User: Water already satisfies a protein's exposed polar groups, so a binder must repay any it buries while also fitting the greasy side chains between them. How does that play out on the disease resistance R13L4/SHOC-2-like LRR domain-containing protein from the grasses (Poaceae)?

The target is: MATMVNLFSLSIRIKQVTQEILHTHGNLHSLLDLELKSEAADDAVEMLIVCSSRFKSLKIFRLYGPIMGLIFEAGAMPQLEQLSIEIRACQGQSGLAENSDLGIHHLTSLRDLNIWINCGGAQMEEVEMLEAAITNAINLLPNKPKPQFYRENQDNMVTNEAHV

The starting minibinder, 78 residues long, is: GYNKYEVQSRYIPSPDKPEWLPPVKITKEIYDDILKKLDDGEFKRVSDVRDYLKSNGIDIDFEDGPIESPDLRAYEEN

Predicted complex (target, then binder):
Amino acid sequence: MATMVNLFSLSIRIKQVTQEILHTHGNLHSLLDLELKSEAADDAVEMLIVCSSRFKSLKIFRLYGPIMGLIFEAGAMPQLEQLSIEIRACQGQSGLAENSDLGIHHLTSLRDLNIWINCGGAQMEEVEMLEAAITNAINLLPNKPKPQFYRENQDNMVTNEAHV
Amino acid sequence: GYNKYEVQSRYIPSPDKPEWLPPVKITKEIYDDILKKLDDGEFKRVSDVRDYLKSNGIDIDFEDGPIESPDLRAYEEN
């Protein structure tokens, strides 16, 4: 750790959040607070992965706007205390089952979690499964953060046919 | 497509009512260099970023920017 305190904050407004953005900023040693705002109205084309040992000093991460999905590898954001993200509930068809909790159980320093769930195009079962997976993940964390879920765009959900 | 990059500093007269100074467009190369200099501790104040931009021919009026770290913005244009 440098003896000079030079931690800094970034707020990035970008059409689509990409793996390149995570790569460019993930090696910064003094980045304390990162806000990424995606302006895309369209679906993202790739799953975002926060790789191990990236964002070593980051304490606050906020990611807003439509994204395809997000996975935290073990050892990612080791000092992260606050996570605020917006995710689409219907992204499960493109995700891996072993990452249904987004890898949040890896965020061992996490103290505060806010999740905006965009329910558009999703079935209620998908929303409930996502919330349950995240809740189970945070129960494994040492600080036992309290999750806050905010369901949005519920008017555009899809329904299952009634079982016959 | 290339991202449009900007640098912007906040003037915070109170915690509840921040004002943003006008953004200044920069190239990706300048954006990356500012990130590196912030990260290695060469830049600690908004005035450091201002002086760097001026030395690169980008004259800005961010004289009264807050002493806190500057906010940087990246903007993708399709």
């Amino acid at each position: 750790m440098a003896t000079m305190v030079n931690l800094f904050s970034l707020s990035i407004r970008i059409k689509q959040v990409t793996q390149e953005i995570l790569h460019t900023h993930g090696n910064l040693h003094s980045l304390l607070d990162l806000e990424l705002k995606s302006e895309a109205a369209d679906d993202a084309v790739e799953m975002l992965i926060v790789c191990s040992s990236r964002f070593k000093s980051l304490k606050i991460f906020r990611l807003y706007g439509p994204i395809m999905g997000l996975i935290f590898e073990a050892g990612a954001m080791p000092q992260l205390e606050q996570l605020s993200i917006e995710i689409r509930a219907c992204q499960g068809q493109s995700g891996l089952a072993e990452n249904s909790d987004l890898g949040i159980h890896h965020l061992t320093s996490l103290r505060d979690l806010n999740i905006w769930i965009n329910c558009g195009g999703a079935q209620m079962e998908e929303v409930e499964m996502l919330e349950a997976a995240i809740t189970n993940a945070i129960n494994l964390l040492p600080n036992k953060p309290k999750p806050q879920f905010y369901r949005e765009n519920q008017d555009n959900m899809v329904t299952n046919e009634a079982h016959v | 497509g290339y991202n449009k990059y900007e640098v912007q500093s906040r003037y915070i007269p109170s915690p509840d009512k921040p004002e943003w100074l006008p953004p200044v467009k920069i190239t990706k190369e300048i954006y990356d260099d500012i990130l590196k200099k912030l990260d290695d501790g060469e830049f600690k104040r908004v005035s450091d970023v201002r002086d760097y931009l001026k030395s690169n021919g980008i004259d800005i009026d961010f004289e009264d920017g807050p002493i806190e770290s500057p906010d940087l913005r990246a903007y993708e244009e399709n």

Expert: Each change to the binder has to be weighed on shape, hydrogen bonding and the cost of shedding water. All structures and binding outcomes here are computed, not measured. The starting design has no reliable placement on the target.

User: What does the first trial, D39I in the binder's first helix, do?

Expert: It ranks lower than the start. An acid becomes a branched hydrocarbon, but neither version docks convincingly, so contacts cannot explain the drop.

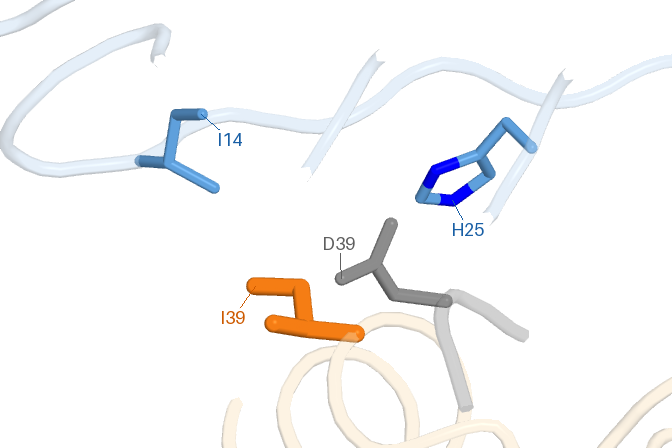
D39I near target I14 and H25, with the old binder overlaid on the new pose; close-ups show the old side chain gray, the new one orange and target residues blue. Dashes in these pictures mark polar contacts in a single prediction; only those that persist from model to model count as bonds in the text.

User: And R73E, in the second strand?

Expert: The calculation disfavors it. The charge is reversed, and the binding mode remains uncertain.

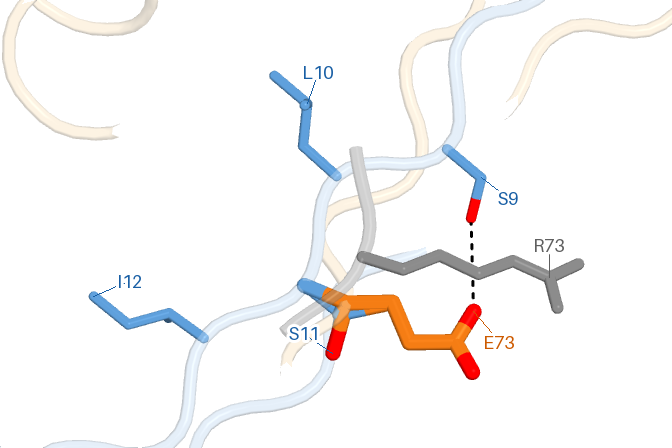
R73E beside target S9 to I12, with the old binder overlaid on the new pose.

User: What about P70R, in the loop before that strand?

Expert: It is a poorer predicted binder. A flexible cation replaces the rigid ring without settling the binder into place.

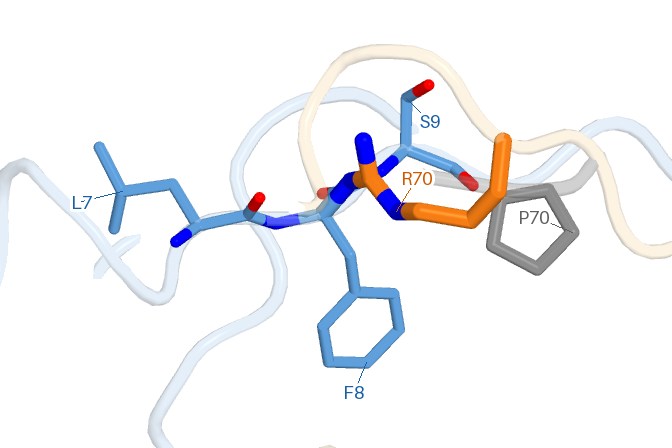
P70R with target L7, F8 and S9.

User: Suppose the change is P70S?

Expert: That also ranks below the start. Losing proline may loosen the loop in both cases, though no dependable pose supports that guess.

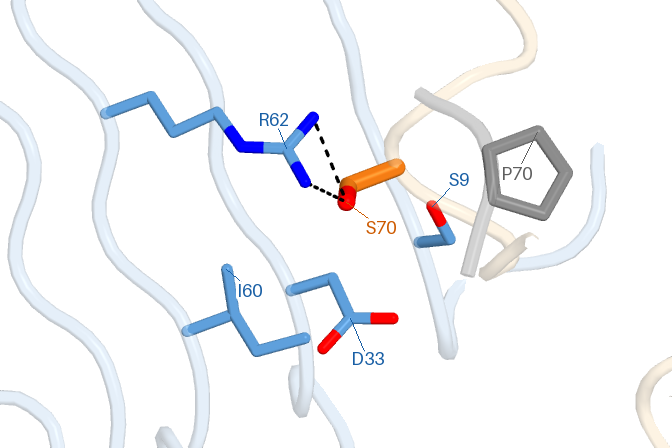
P70S near target S9, D33, I60 and R62, with the old binder overlaid on the new pose.

User: How does D39Y/L72Y/R73Y fare?

Expert: The combination is inferior by the score. Tyrosines in the helix and strand leave the docking unresolved, and no single one can be blamed.

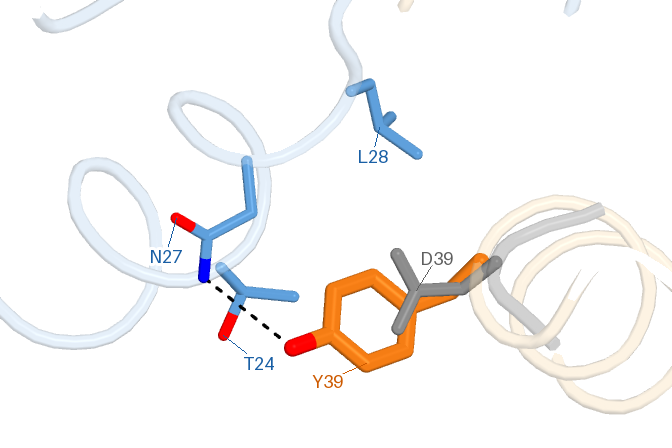
D39Y near target T24, N27 and L28, with the old binder overlaid on the new pose.

User: What about L35F, in the first helix?

Expert: It is predicted to impair binding. The larger aromatic side chain brings no trustworthy placement, so the starting design remains the current lead.

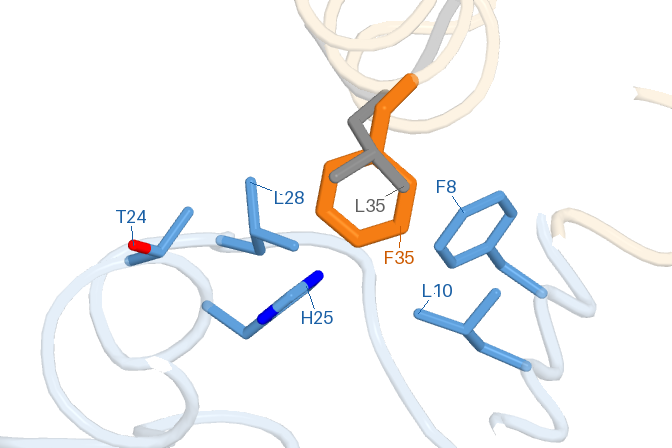
L35F with target F8, L10, T24, H25 and L28.

User: And Y31F, a turn earlier?

Expert: It is a far better predicted binder and becomes the current lead. The design now docks confidently, with F31 against target L10. Only a hydroxyl is removed, which suggests that this spot suits a plain hydrophobic ring and penalizes burying a polar tip.

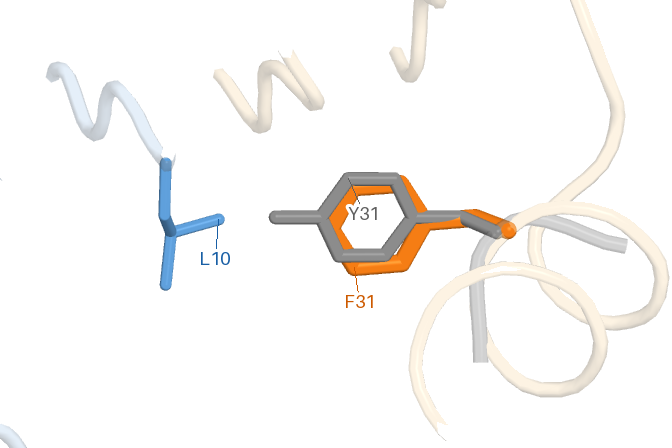
Y31F beside target L10, with the old binder overlaid on the new pose.

User: On that design, what does P70I do?

Expert: It ranks about level and is not kept. Isoleucine preserves the backbone hydrogen bond to target S9 but loses proline's contact with target F8. Binder L72 also leaves F8, and binder R73 leaves target S11. Those side-chain contacts seem dispensable here.

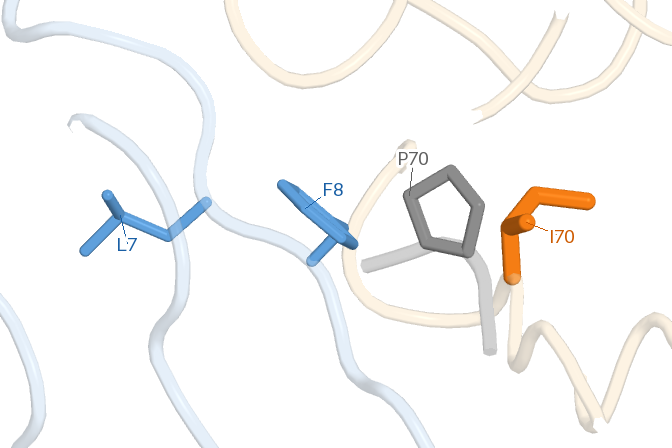
P70I with target L7 and F8.

User: What about L38Y/E68M/P70I?

Expert: The calculation strongly disfavors it. Y38 lies against target F8 as leucine did, and I70 again keeps its backbone bond to target S9 while losing F8. Where E68 grazed target L7, M68 makes a backbone hydrogen bond with it, but binder D39 loses contact with F8. Since P70I alone is neutral, suspicion falls on the other changes or the combination; tyrosine may crowd the space around F8.

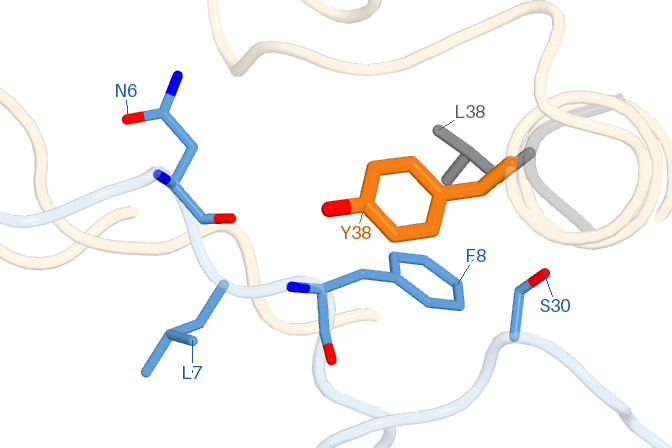
L38Y with target N6, L7, F8 and S30.

User: How does the loop change K44S do?

Expert: It ranks lower. Lysine only brushed target N6, whereas S44 bonds to it through the backbone, and binder S69 gains a hydrogen bond to the backbone of target L7. These gains do not explain the decline.

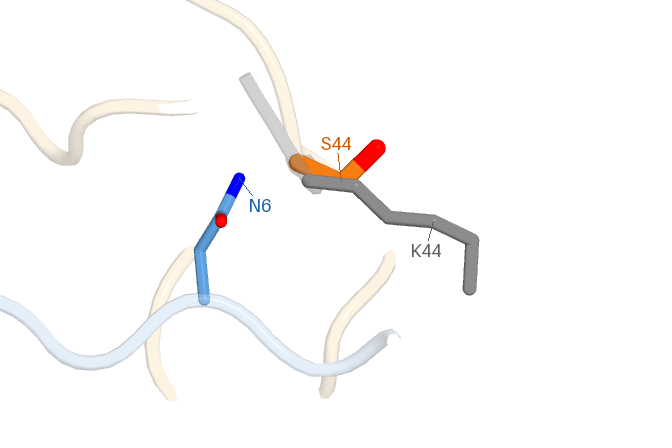
K44S beside target N6.

User: And Y2L, near the N-terminus?

Expert: It is predicted to improve binding and becomes the current lead. Leucine rests on target I12 and I14 just as tyrosine did, while binder R73 loses its contact with target S11. A smaller, purely aliphatic side chain may simply fit those isoleucines better.

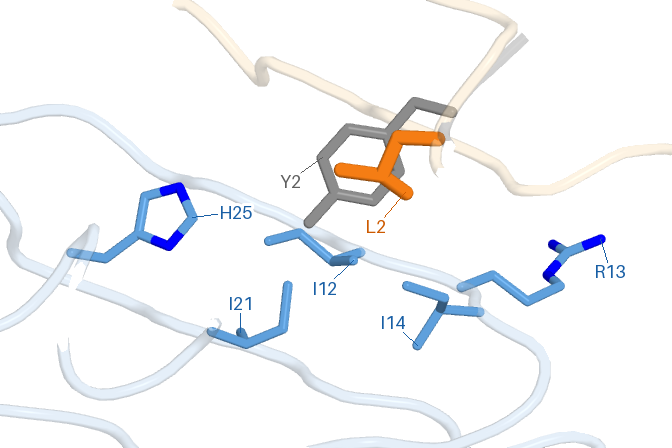
Y2L with target I12, R13, I14, I21 and H25.

User: What does R45F do in its loop?

Expert: The ranking is essentially unchanged, so arginine stays. It skimmed target M4 and V5, while phenylalanine settles against M4. Hydrophobic contact there apparently adds little.

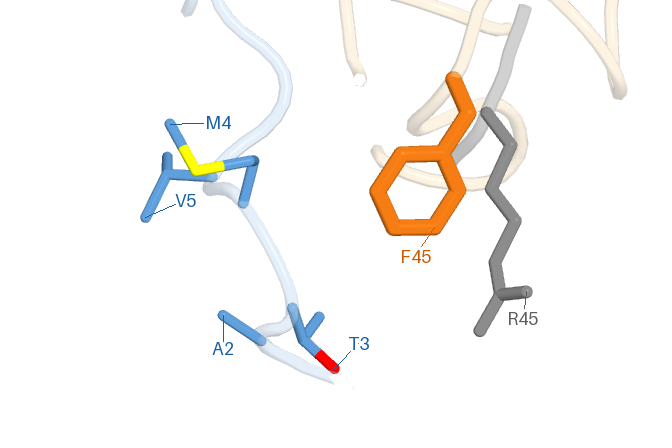
R45F with target A2, T3, M4 and V5.

User: What about I67L, another loop position?

Expert: The calculation favors it, and it is carried forward. Neither isomer touches the target consistently, so contacts give no explanation. Moving the branch away from the backbone might ease the binder's own loop.

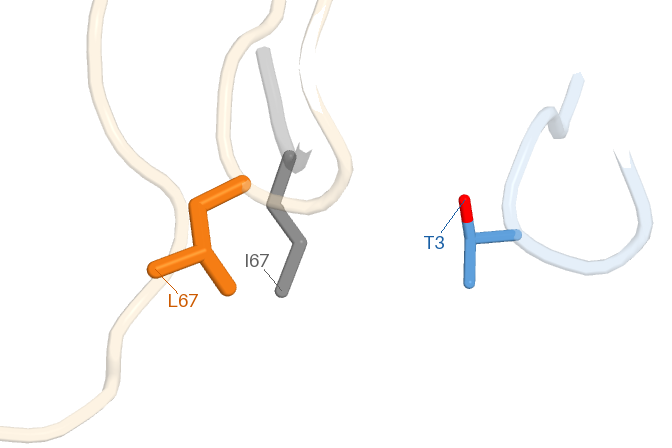
I67L near target T3.

User: And E68I, next door?

Expert: It is inferior by the score and is dropped. Neither residue holds a lasting contact with the target. Exposed hydrocarbon could be costly, but that is conjecture.

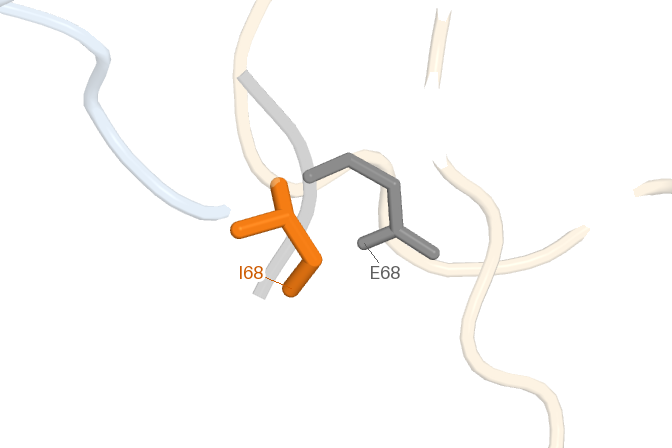
E68I, with no target residue close enough to draw.

User: How does D71K fare, in the second strand?

Expert: It ranks about the same, and the current lead stands. Aspartate and lysine both lie against target S9, so charge seems to matter little here.

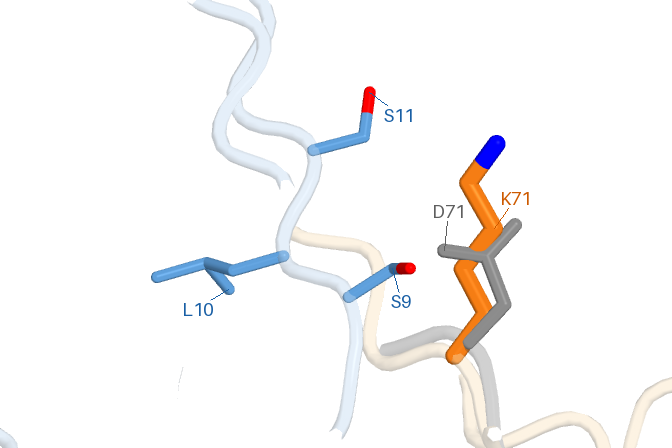
D71K with target S9, L10 and S11.

User: What about A74I, further along?

Expert: It is a much poorer predicted binder. A74 makes backbone hydrogen bonds with target S11 and R13, and with isoleucine the docking becomes unreliable altogether. The bulky branch probably keeps the strands from approaching closely enough to pair.

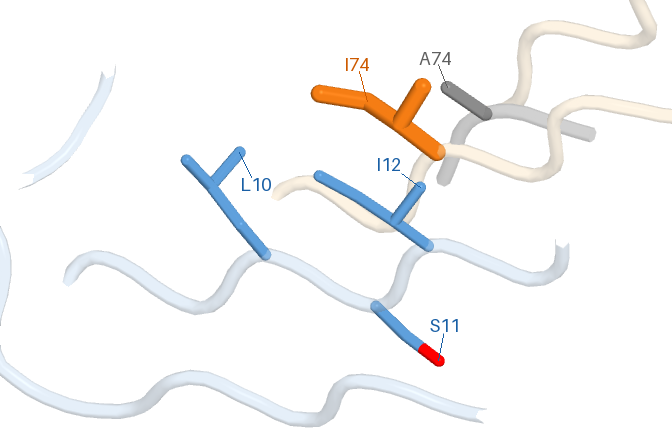
A74I with target L10, S11 and I12.

User: And E68I/S69N/D71K together?

Expert: That design ranks higher and becomes the current lead. S69 only grazed target L7 and S9, but N69 hydrogen-bonds to both the backbone and side chain of S9. I68 still has no stable target contact, K71 stays against S9, and binder P70 regains contact with target F8. Separately, E68I is disfavored and D71K neutral, so asparagine's longer polar reach is the likeliest cause, though S69N is never tested alone.

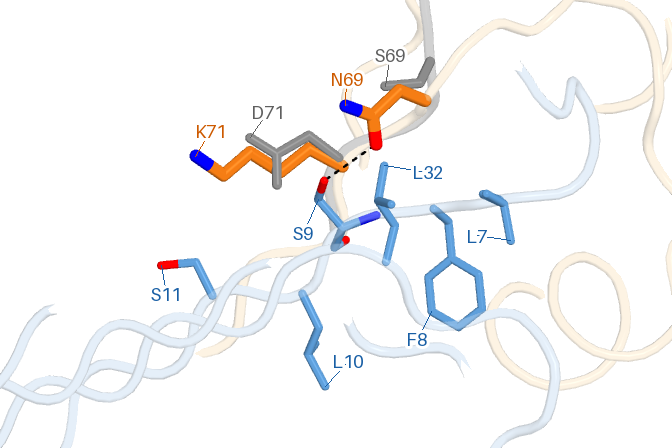
S69N and D71K with target L7 to S11 and L32.

User: Which design is best overall?

Expert: This last one, Y2L/Y31F/I67L/E68I/S69N/D71K, which ranks far above the start and has a confident predicted interface.

Its sequence is: GLNKYEVQSRYIPSPDKPEWLPPVKITKEIFDDILKKLDDGEFKRVSDVRDYLKSNGIDIDFEDGPLINPKLRAYEEN

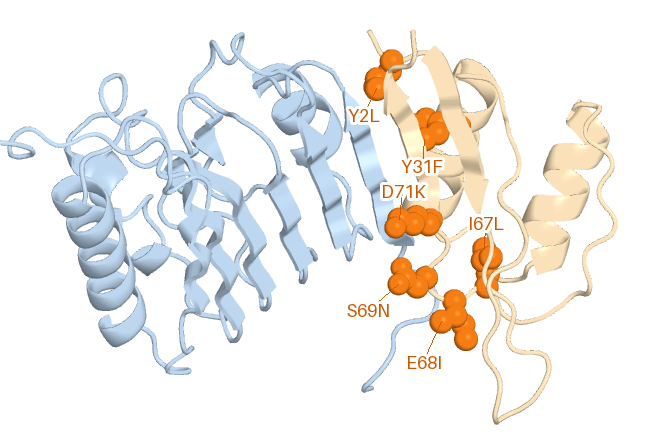
The final complex, with the target pale blue, the binder pale orange and side chains that differ from the start as orange spheres.

User: So what does this target want from a binder?

Expert: The predictions favor a strand paired with the target's own, flanked by hydrophobic side chains. Binder P70, L72, A74 and E76 make backbone hydrogen bonds along target S9, S11 and R13. Position 74 appears to need a small residue, and a polar amide at 69 suits target S9. Binder Y75 lies on target R13, while E76 touches target I14 and bonds to the backbone of K15.

For hydrophobic cover, the predictions favor phenylalanine at binder 31 against target L10 and leucine at binder 2 against target I12 and I14. Binder L35, L38, P70 and L72 gather around target F8, with L35 also reaching target L28. Binder D39 touches both and hydrogen-bonds with target H29 and S30, which argues for keeping it polar, although its replacements are tested only on the unsettled starting design. Away from the target, leucine is preferred to isoleucine at 67.

The calculations discourage tyrosine at 2 and 31, branched bulk at 74 and serine at 44. They also caution against counting on an added contact, since a new hydrogen bond or greasy touch at the margins need not improve predicted binding.